# Fitting a minibinder to ribonuclease H

How can a small helical protein grip a surface where tryptophan and tyrosine rings lie among lysines, asparagines and a glutamate? Covering a ring sheds water favorably, but covering a polar group takes away hydrogen bonds that the binder may have to replace. This is the problem posed by a site on ribonuclease H from Pseudomonadota, an enzyme that cuts the RNA strand of RNA–DNA hybrids.

Target sequence: MRYTIYTDGACSGNPGPGGWGAVIFDENNKQNNISGKARETTNNRMELTAPIMALKKINPKSEIVIFTDSTYVKNGITEWIKKWEKNGWKNANKKAVKNKDLWIKLDNLCKDNRIIWKWVKGHSNNKYNNLADKLATQAI

Starting minibinder, 71 residues: QIFLDIKPSNTPEERKQIAREAMEMGLDDITVAIHEVKDEGNPSKEKIEELQRYIDETLADIERIREKYLQ

In silico complex, binder last:
Amino acid sequence: MRYTIYTDGACSGNPGPGGWGAVIFDENNKQNNISGKARETTNNRMELTAPIMALKKINPKSEIVIFTDSTYVKNGITEWIKKWEKNGWKNANKKAVKNKDLWIKLDNLCKDNRIIWKWVKGHSNNKYNNLADKLATQAI
Amino acid sequence: QIFLDIKPSNTPEERKQIAREAMEMGLDDITVAIHEVKDEGNPSKEKIEELQRYIDETLADIERIREKYLQ
Repeated sequence: MRYTIYTDGACSGNPGPGGWGAVIFDENNKQNNISGKARETTNNRMELTAPIMALKKINPKSEIVIFTDSTYVKNGITEWIKKWEKNGWKNANKKAVKNKDLWIKLDNLCKDNRIIWKWVKGHSNNKYNNLADKLATQAI
Repeated sequence: QIFLDIKPSNTPEERKQIAREAMEMGLDDITVAIHEVKDEGNPSKEKIEELQRYIDETLADIERIREKYLQ
């Protein structure tokens, strides 16, 4: 099955109250919006949580396009995860990488699916990324 | 402090490769730290100074490793 997903995270402090949002389209263009909140979190954790929760919502072994404006997520997906998988999820000081719990969840969900990531610039004119941002901020 | 997982059984070439990989991880850690500070919007002066100290210390550790294993 094919899906298109737009994700965003928001946080009113660091740490502080946060929210995440996702806009999910199935192959028939049926829209499903999801969101959630966290009482004590960071922006990076919410940016990771949004795609995790979206991927958990859909059928496994799907073909997916995911949009995010998070350079943190982009760098993790394109560069850091490969190295972390090989070294046991440790930074250069041999301490657990920050947000390891969410990175492992995301990595496992990505392996179950065929995912194309699309990186959007923050404050762009992307209509559905803006809707995902609104869902995230309103969930706070 | 960057950790080098070097064993007595490693050849000189294996030690060089371990050092290169550890140095690359140190650089990645700097990039991660920058994202932690900047992605949250308006970081305090203290947070920026803490980040700068971390960058400086990590780069110094990278140079120490380069001098010891790659020179």

All structures and outcomes here are computed predictions, and real binding may differ.

The binder's first helix lies across the target's T71, Y72, W80 and K83 and reaches its K98, while the binder's N-terminus runs beside the target loop carrying N91, A92 and N93. Every edit is to the binder. Each mutant is made from, and compared with, the best design so far, called the incumbent.

## The N-terminus and the first helix

What does Q1S do at the tip of the binder's N-terminal loop? It is predicted to weaken binding greatly. Q1 makes a backbone hydrogen bond to the target's N93, whereas the serine mutant has no reliable placement on the target. Serine has the same backbone groups, so that contact does not explain the loss. The starting design remains the incumbent.

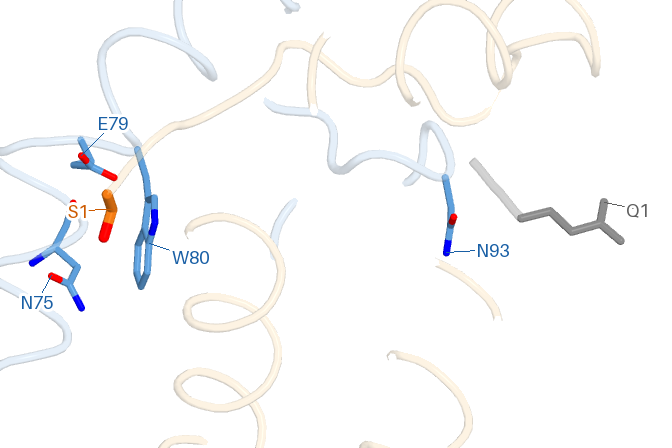
Q1S overlaid on the earlier pose with the target's N75, E79, W80 and N93; close-ups show old side chains in gray, new ones in orange and target residues in blue. Dashes in these pictures mark polar contacts in a single prediction; some don't hold up in repeat predictions, and the text doesn't count them.

How does E36L fare, late in the first helix? Computed binding goes down sharply, and the edit is dropped. E36 lies against the target's K98 and forms a salt bridge with it; with leucine, the complex cannot be modelled with confidence. Leucine offers a lysine's charged tip no partner, which suggests that an acid is useful here.

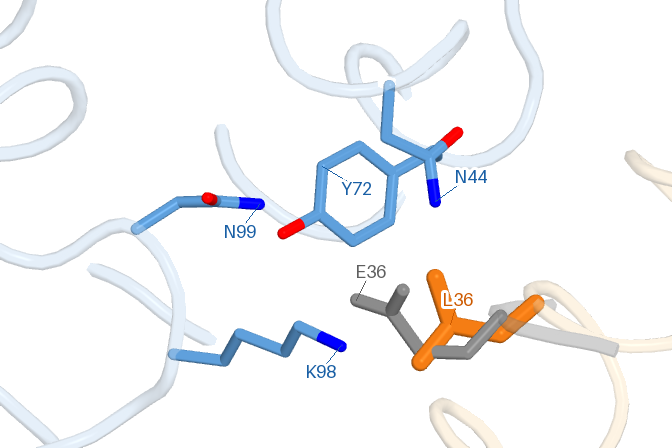
E36L overlaid on the earlier pose, near the target's N44, Y72, K98 and N99.

What if the first residue becomes branched and hydrophobic, through Q1I? Predicted binding is essentially unchanged. Isoleucine keeps the backbone hydrogen bond to the target's N93, so glutamine's amide seems dispensable. A salt bridge also appears between the binder's E24 and the target's K83, without evident benefit. The incumbent stays.

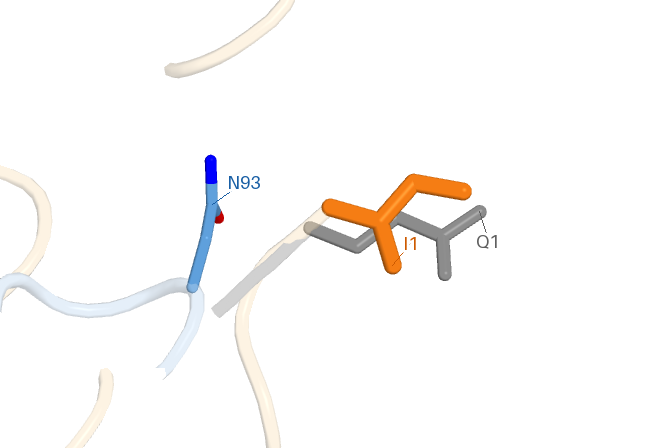
Q1I beside the target's N93.

What comes of T31E, which adds a charge to the first helix? The predicted effect is positive. T31 rests against the target's W80; E31 gives up that contact and sits near the target's E79, where like charges should repel. Elsewhere, the binder's M25 gains contact with the target's K83. The local contacts do not account for the gain, though glutamate generally suits a helix better than β-branched threonine does. This mutant becomes the incumbent.

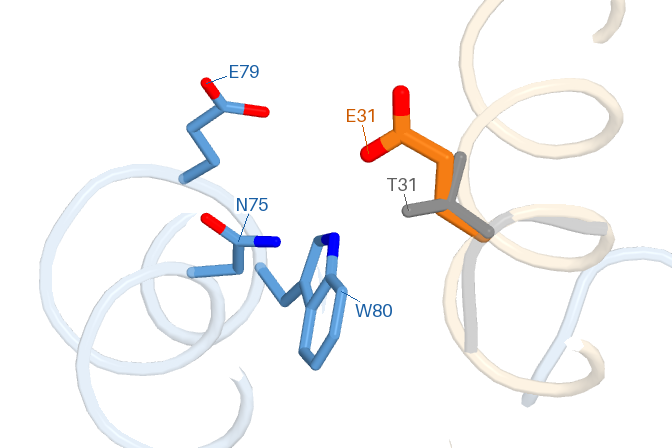
T31E with the target's N75, E79 and W80.

## Facing the target's loops

What happens when D29S, in the first helix, joins E40S, in the loop after it? The mutant is predicted to bind far more weakly and is set aside. In the incumbent, D29 nestles against the target's N91 and A92 and hydrogen-bonds to the A92 backbone, while E40 touches the target's N14. The mutant has no dependable pose. Serine may be too short to replace the D29 bond, but the edits cannot be judged separately.

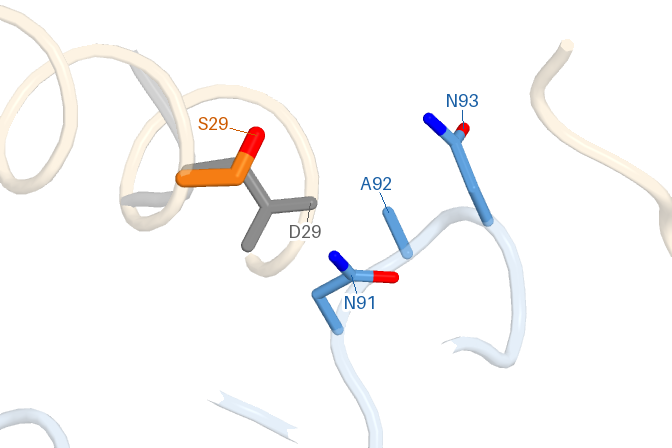
D29S overlaid on the earlier pose, beside the target's N91, A92 and N93.

And Q1E with E40T, both in binder loops? Computed binding stays about level, so neither is adopted. E1 preserves the backbone hydrogen bond to the target's N93, while T40 only grazes the N14 that E40 leaned on. Unless the edits offset each other, neither a charge at position 1 nor that N14 contact matters much at this stage.

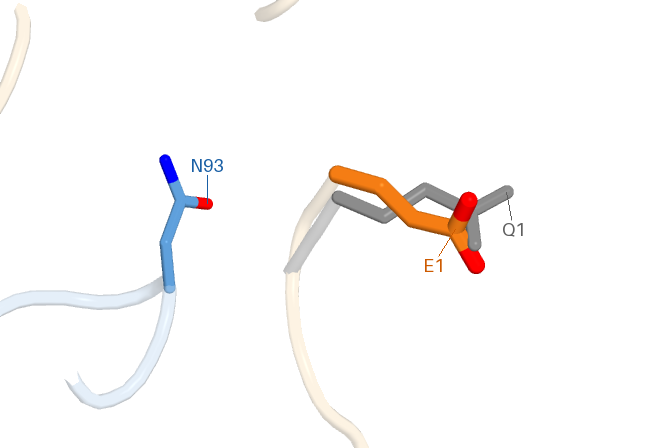
Q1E next to the target's N93.

What is the effect of D29E, which lengthens an acid in the first helix by one methylene? Predicted binding is greatly reduced, and aspartate stays. Its fit against the target's N91 and A92, including the bond to the A92 backbone, gives way to an uncertain pose. Since the charge is the same, geometry is the likely cause: hydrogen bonds depend on distance and angle, and glutamate may overshoot.

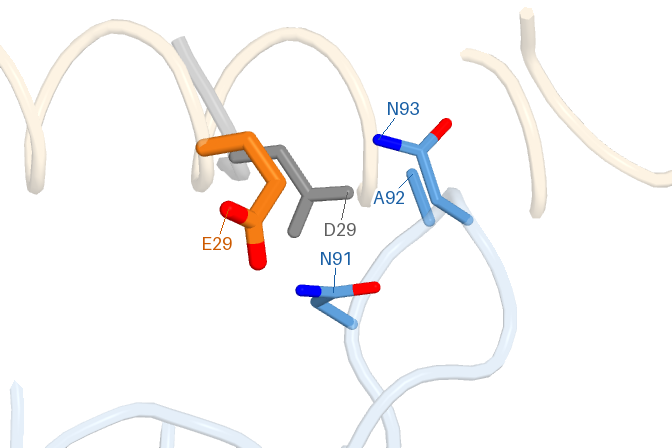
D29E with the target's N91, A92 and N93.

How does D29E behave alongside G26I, one helical turn earlier? Again the predicted effect is strongly negative. G26 just brushes the target's A92, the residue whose backbone D29 binds, and the mutant finds no convincing placement. Isoleucine might crowd that loop, but D29E alone is enough for such a loss, so this shows only that G26I does not rescue it. Both are discarded.

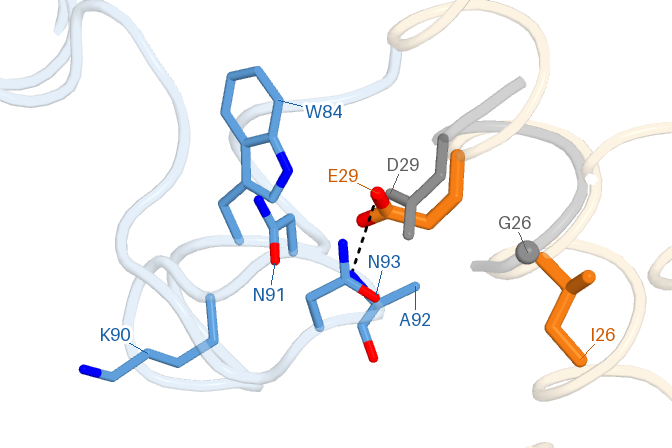
D29E and G26I near the target's W84, K90, N91, A92 and N93.

What about G26F and E36A in the first helix, with E40H in the following loop? Together they are predicted to weaken binding severely, and the incumbent stands. The original residues respectively skim the target's A92, lie against its K98 and touch its N14; no trustworthy pose emerges for their replacements. Losing the acid beside K98 echoes E36L, but a large ring in place of glycine could also be responsible, as could the histidine.

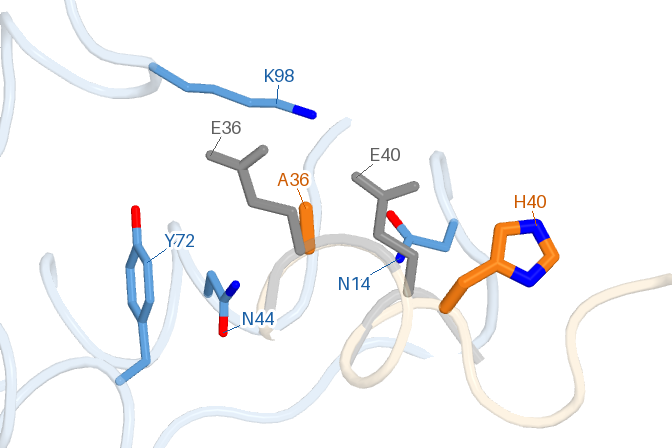
E36A and E40H overlaid on the earlier pose, with the target's N14, N44, Y72 and K98.

## The second helix

What does R66K change, near the binder's C-terminus? Predicted binding is about the same. Neither arginine nor lysine makes lasting contact with the target, and the positive charge is conserved. The binder's M25 loses its contact with the target's K83 at no clear cost. The edit is not kept.

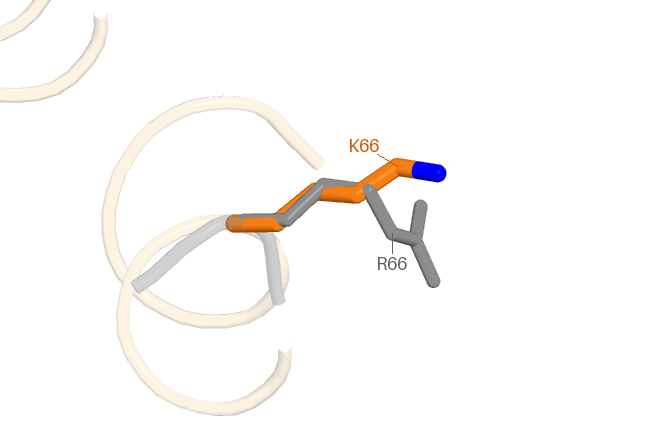
R66K, with no target residue close enough to be drawn.

## Around the target's tryptophans

What follows from V32W and E36A, a turn apart in the first helix? Computed binding goes down steeply. V32 sits against the target's W80 and E36 against its K98, but the mutant's position on the target is left in doubt. Tryptophan may be too bulky for the space valine fills, although the missing acid is an equally plausible cause. Neither edit is carried forward.

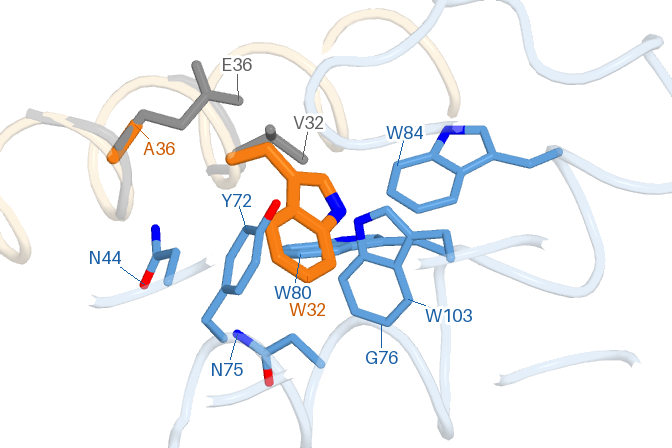
V32W and E36A overlaid on the earlier pose, among target residues including Y72, W80, W84 and W103.

What of M25F with E36D, on the same helix? This mutant is predicted to bind more tightly and becomes the incumbent. Where M25 touches the target's K83, N91 and A92, F25 also reaches its W84 and N87. A flat, rigid ring plausibly suits a patch formed by a tryptophan and a lysine's hydrocarbon stem. D36 keeps both the negative charge and the contact with the target's K98.

Elsewhere, the binder's I2 gains a backbone hydrogen bond to the target's N93, and the binder's E31 now bonds to the target's N75 and lies against its W80. The wider contact of F25 is an attractive explanation, but the gain belongs to the pair.

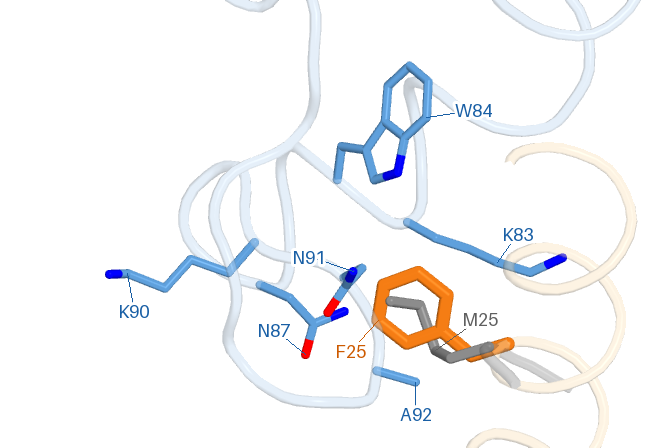
M25F with the target's K83, W84, N87, K90, N91 and A92.

How does D28Y fare, trading an acid for a ring in the middle of the first helix? Predicted binding is improved. D28 touches the target's W80 and forms a salt bridge with its K83, but also sits near the negative E79. Y28 gives up the bridge and lies against E79, W80 and K83. Broader packing and relief from repulsion probably outweigh an exposed ion pair. The binder's E31 also shifts its hydrogen bond from the target's N75 to W80, and the binder's E21 gains a backbone hydrogen bond with the target's K83. D28Y joins the incumbent.

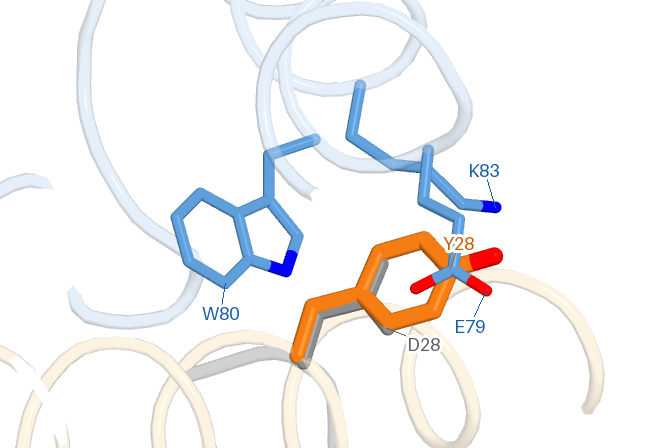
D28Y beside the target's E79, W80 and K83.

What does V32L do, one turn further along? It is predicted to weaken binding drastically, so valine is retained. V32 fits against the target's W80, while the leucine mutant settles into no reliable pose. Both residues are hydrophobic, which points to shape: leucine reaches further and may hold the helix off the surface. The earlier mutant containing V32W is consistent with a tight space.

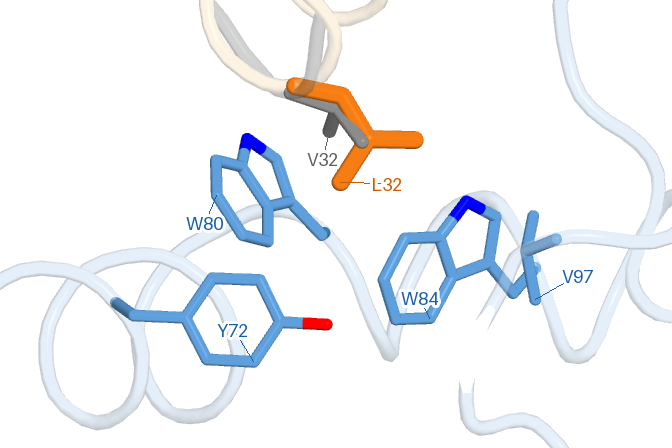
V32L among the target's Y72, W80, W84 and V97.

## The connecting loop and its flanking helices

What happens with G41Q, in the loop between the binder's helices? Predicted binding is much reduced, and the edit is dropped. Both residues make only glancing contact with the target's N14, but the interface shifts. The binder's D39 gains contact with the target's N43, while its E21, Y28 and Y54 lose their respective links to the target's K83, E79 and N93. Glycine can adopt backbone angles that strain other residues, so glutamine may reshape the turn.

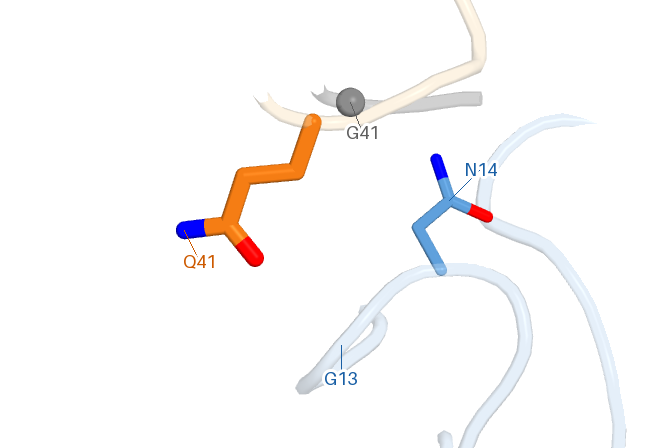
G41Q near the target's G13 and N14.

What do E24R and H35F in the first helix do together with Y54I in the second? Computed binding goes up, and all three enter the incumbent. R24 abandons the salt bridge between E24 and the target's K83 and finds no steady partner. F35 covers the target's T71, Y72 and W80, as H35 does, but with a nonpolar ring that may suit this aromatic patch better. I54 exchanges tyrosine's hydrogen bond to the target's N93 for packing against the methyl-bearing A92.

The binder's D29 now pairs with the target's K83, its F25 reaches the target's K86, and its V32 meets the target's W84. Meanwhile the binder's I2 and F3 lose their backbone hydrogen bonds to the target's N93 and A92, and F3 leaves the target's K94. The interface seems to shift toward the helices, and no single edit can be credited.

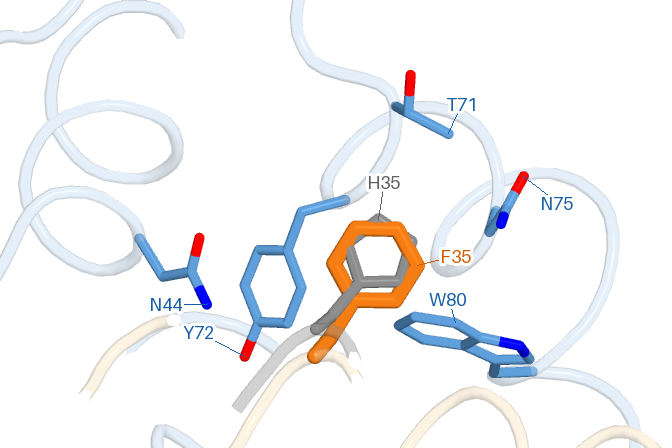
H35F with the target's N44, T71, Y72, N75 and W80.

What does Y28D do, restoring the first helix's original aspartate in these new surroundings? The predicted effect is negative. Tyrosine's packing against the target's E79, W80 and K83 shrinks to contact with W80, and the like-charge approach to E79 returns. The old salt bridge does not, perhaps because the binder's D29 has taken that role. The binder's E31 regains its hydrogen bond to the target's N75, but this does not compensate. Tyrosine stays, now favored in both directions of the exchange.

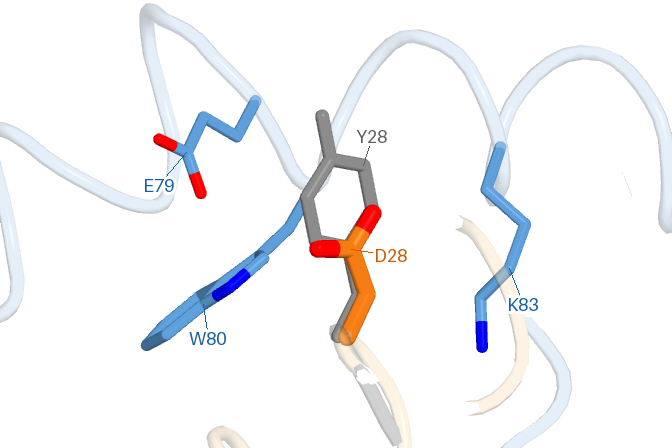
Y28D with the target's E79, W80 and K83.

## What the target asks of a binder

The best design carries E24R, M25F, D28Y, T31E, H35F, E36D and Y54I. It is predicted to bind far more tightly than the starting design, with a confidently modelled interface.

Its sequence: QIFLDIKPSNTPEERKQIAREAMRFGLYDIEVAIFDVKDEGNPSKEKIEELQRIIDETLADIERIREKYLQ

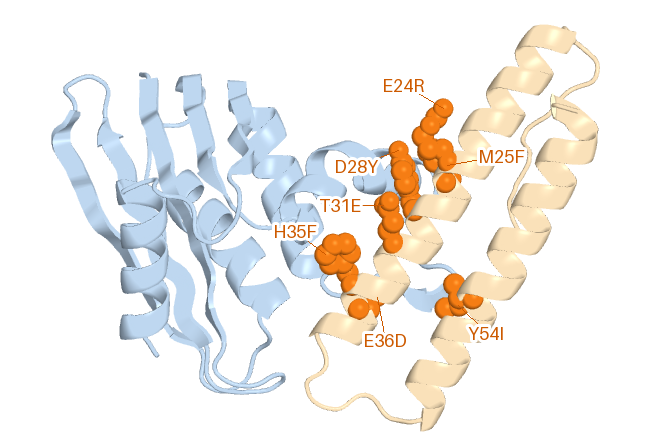
The whole final complex, with the target in pale blue, the binder in pale orange and side chains that differ from the start as orange spheres.

The predictions favor a first helix that presents rings around a compact hydrophobic center. The binder's F25 lies against the target's K83 and K86, Y28 against its E79, W80 and K83, and F35 against its T71, Y72 and W80. Among them, the binder's V32 fits against the target's W80 and W84. Tyrosine at 28 and valine at 32 are supported by single edits; the phenylalanines arrive only with other changes.

Polar contacts surround this core. The binder's D29 pairs with the target's K83 and touches its A92, D36 rests against the target's K98, and E31 hydrogen-bonds to the target's W80 despite the nearby E79. Toward the edges, the binder's E21 and E40 form salt bridges with the target's K86 and K98, and its D39 bonds to the target's T42 and N44. The binder's G41 meets the target's N14 backbone to backbone. From the second helix, E50 and R53 bond to the target's N93, while I54 covers its A92.

The predictions favor keeping a short acid at binder position 29, an acid at 36 and glycine at 41. They argue against aspartate at 28, side chains larger than valine at 32 and, for reasons the contacts leave unexplained, serine at 1. Above all, they favor matching size as well as chemistry, since at positions 29 and 32 a single extra carbon is enough to unsettle the modelled complex.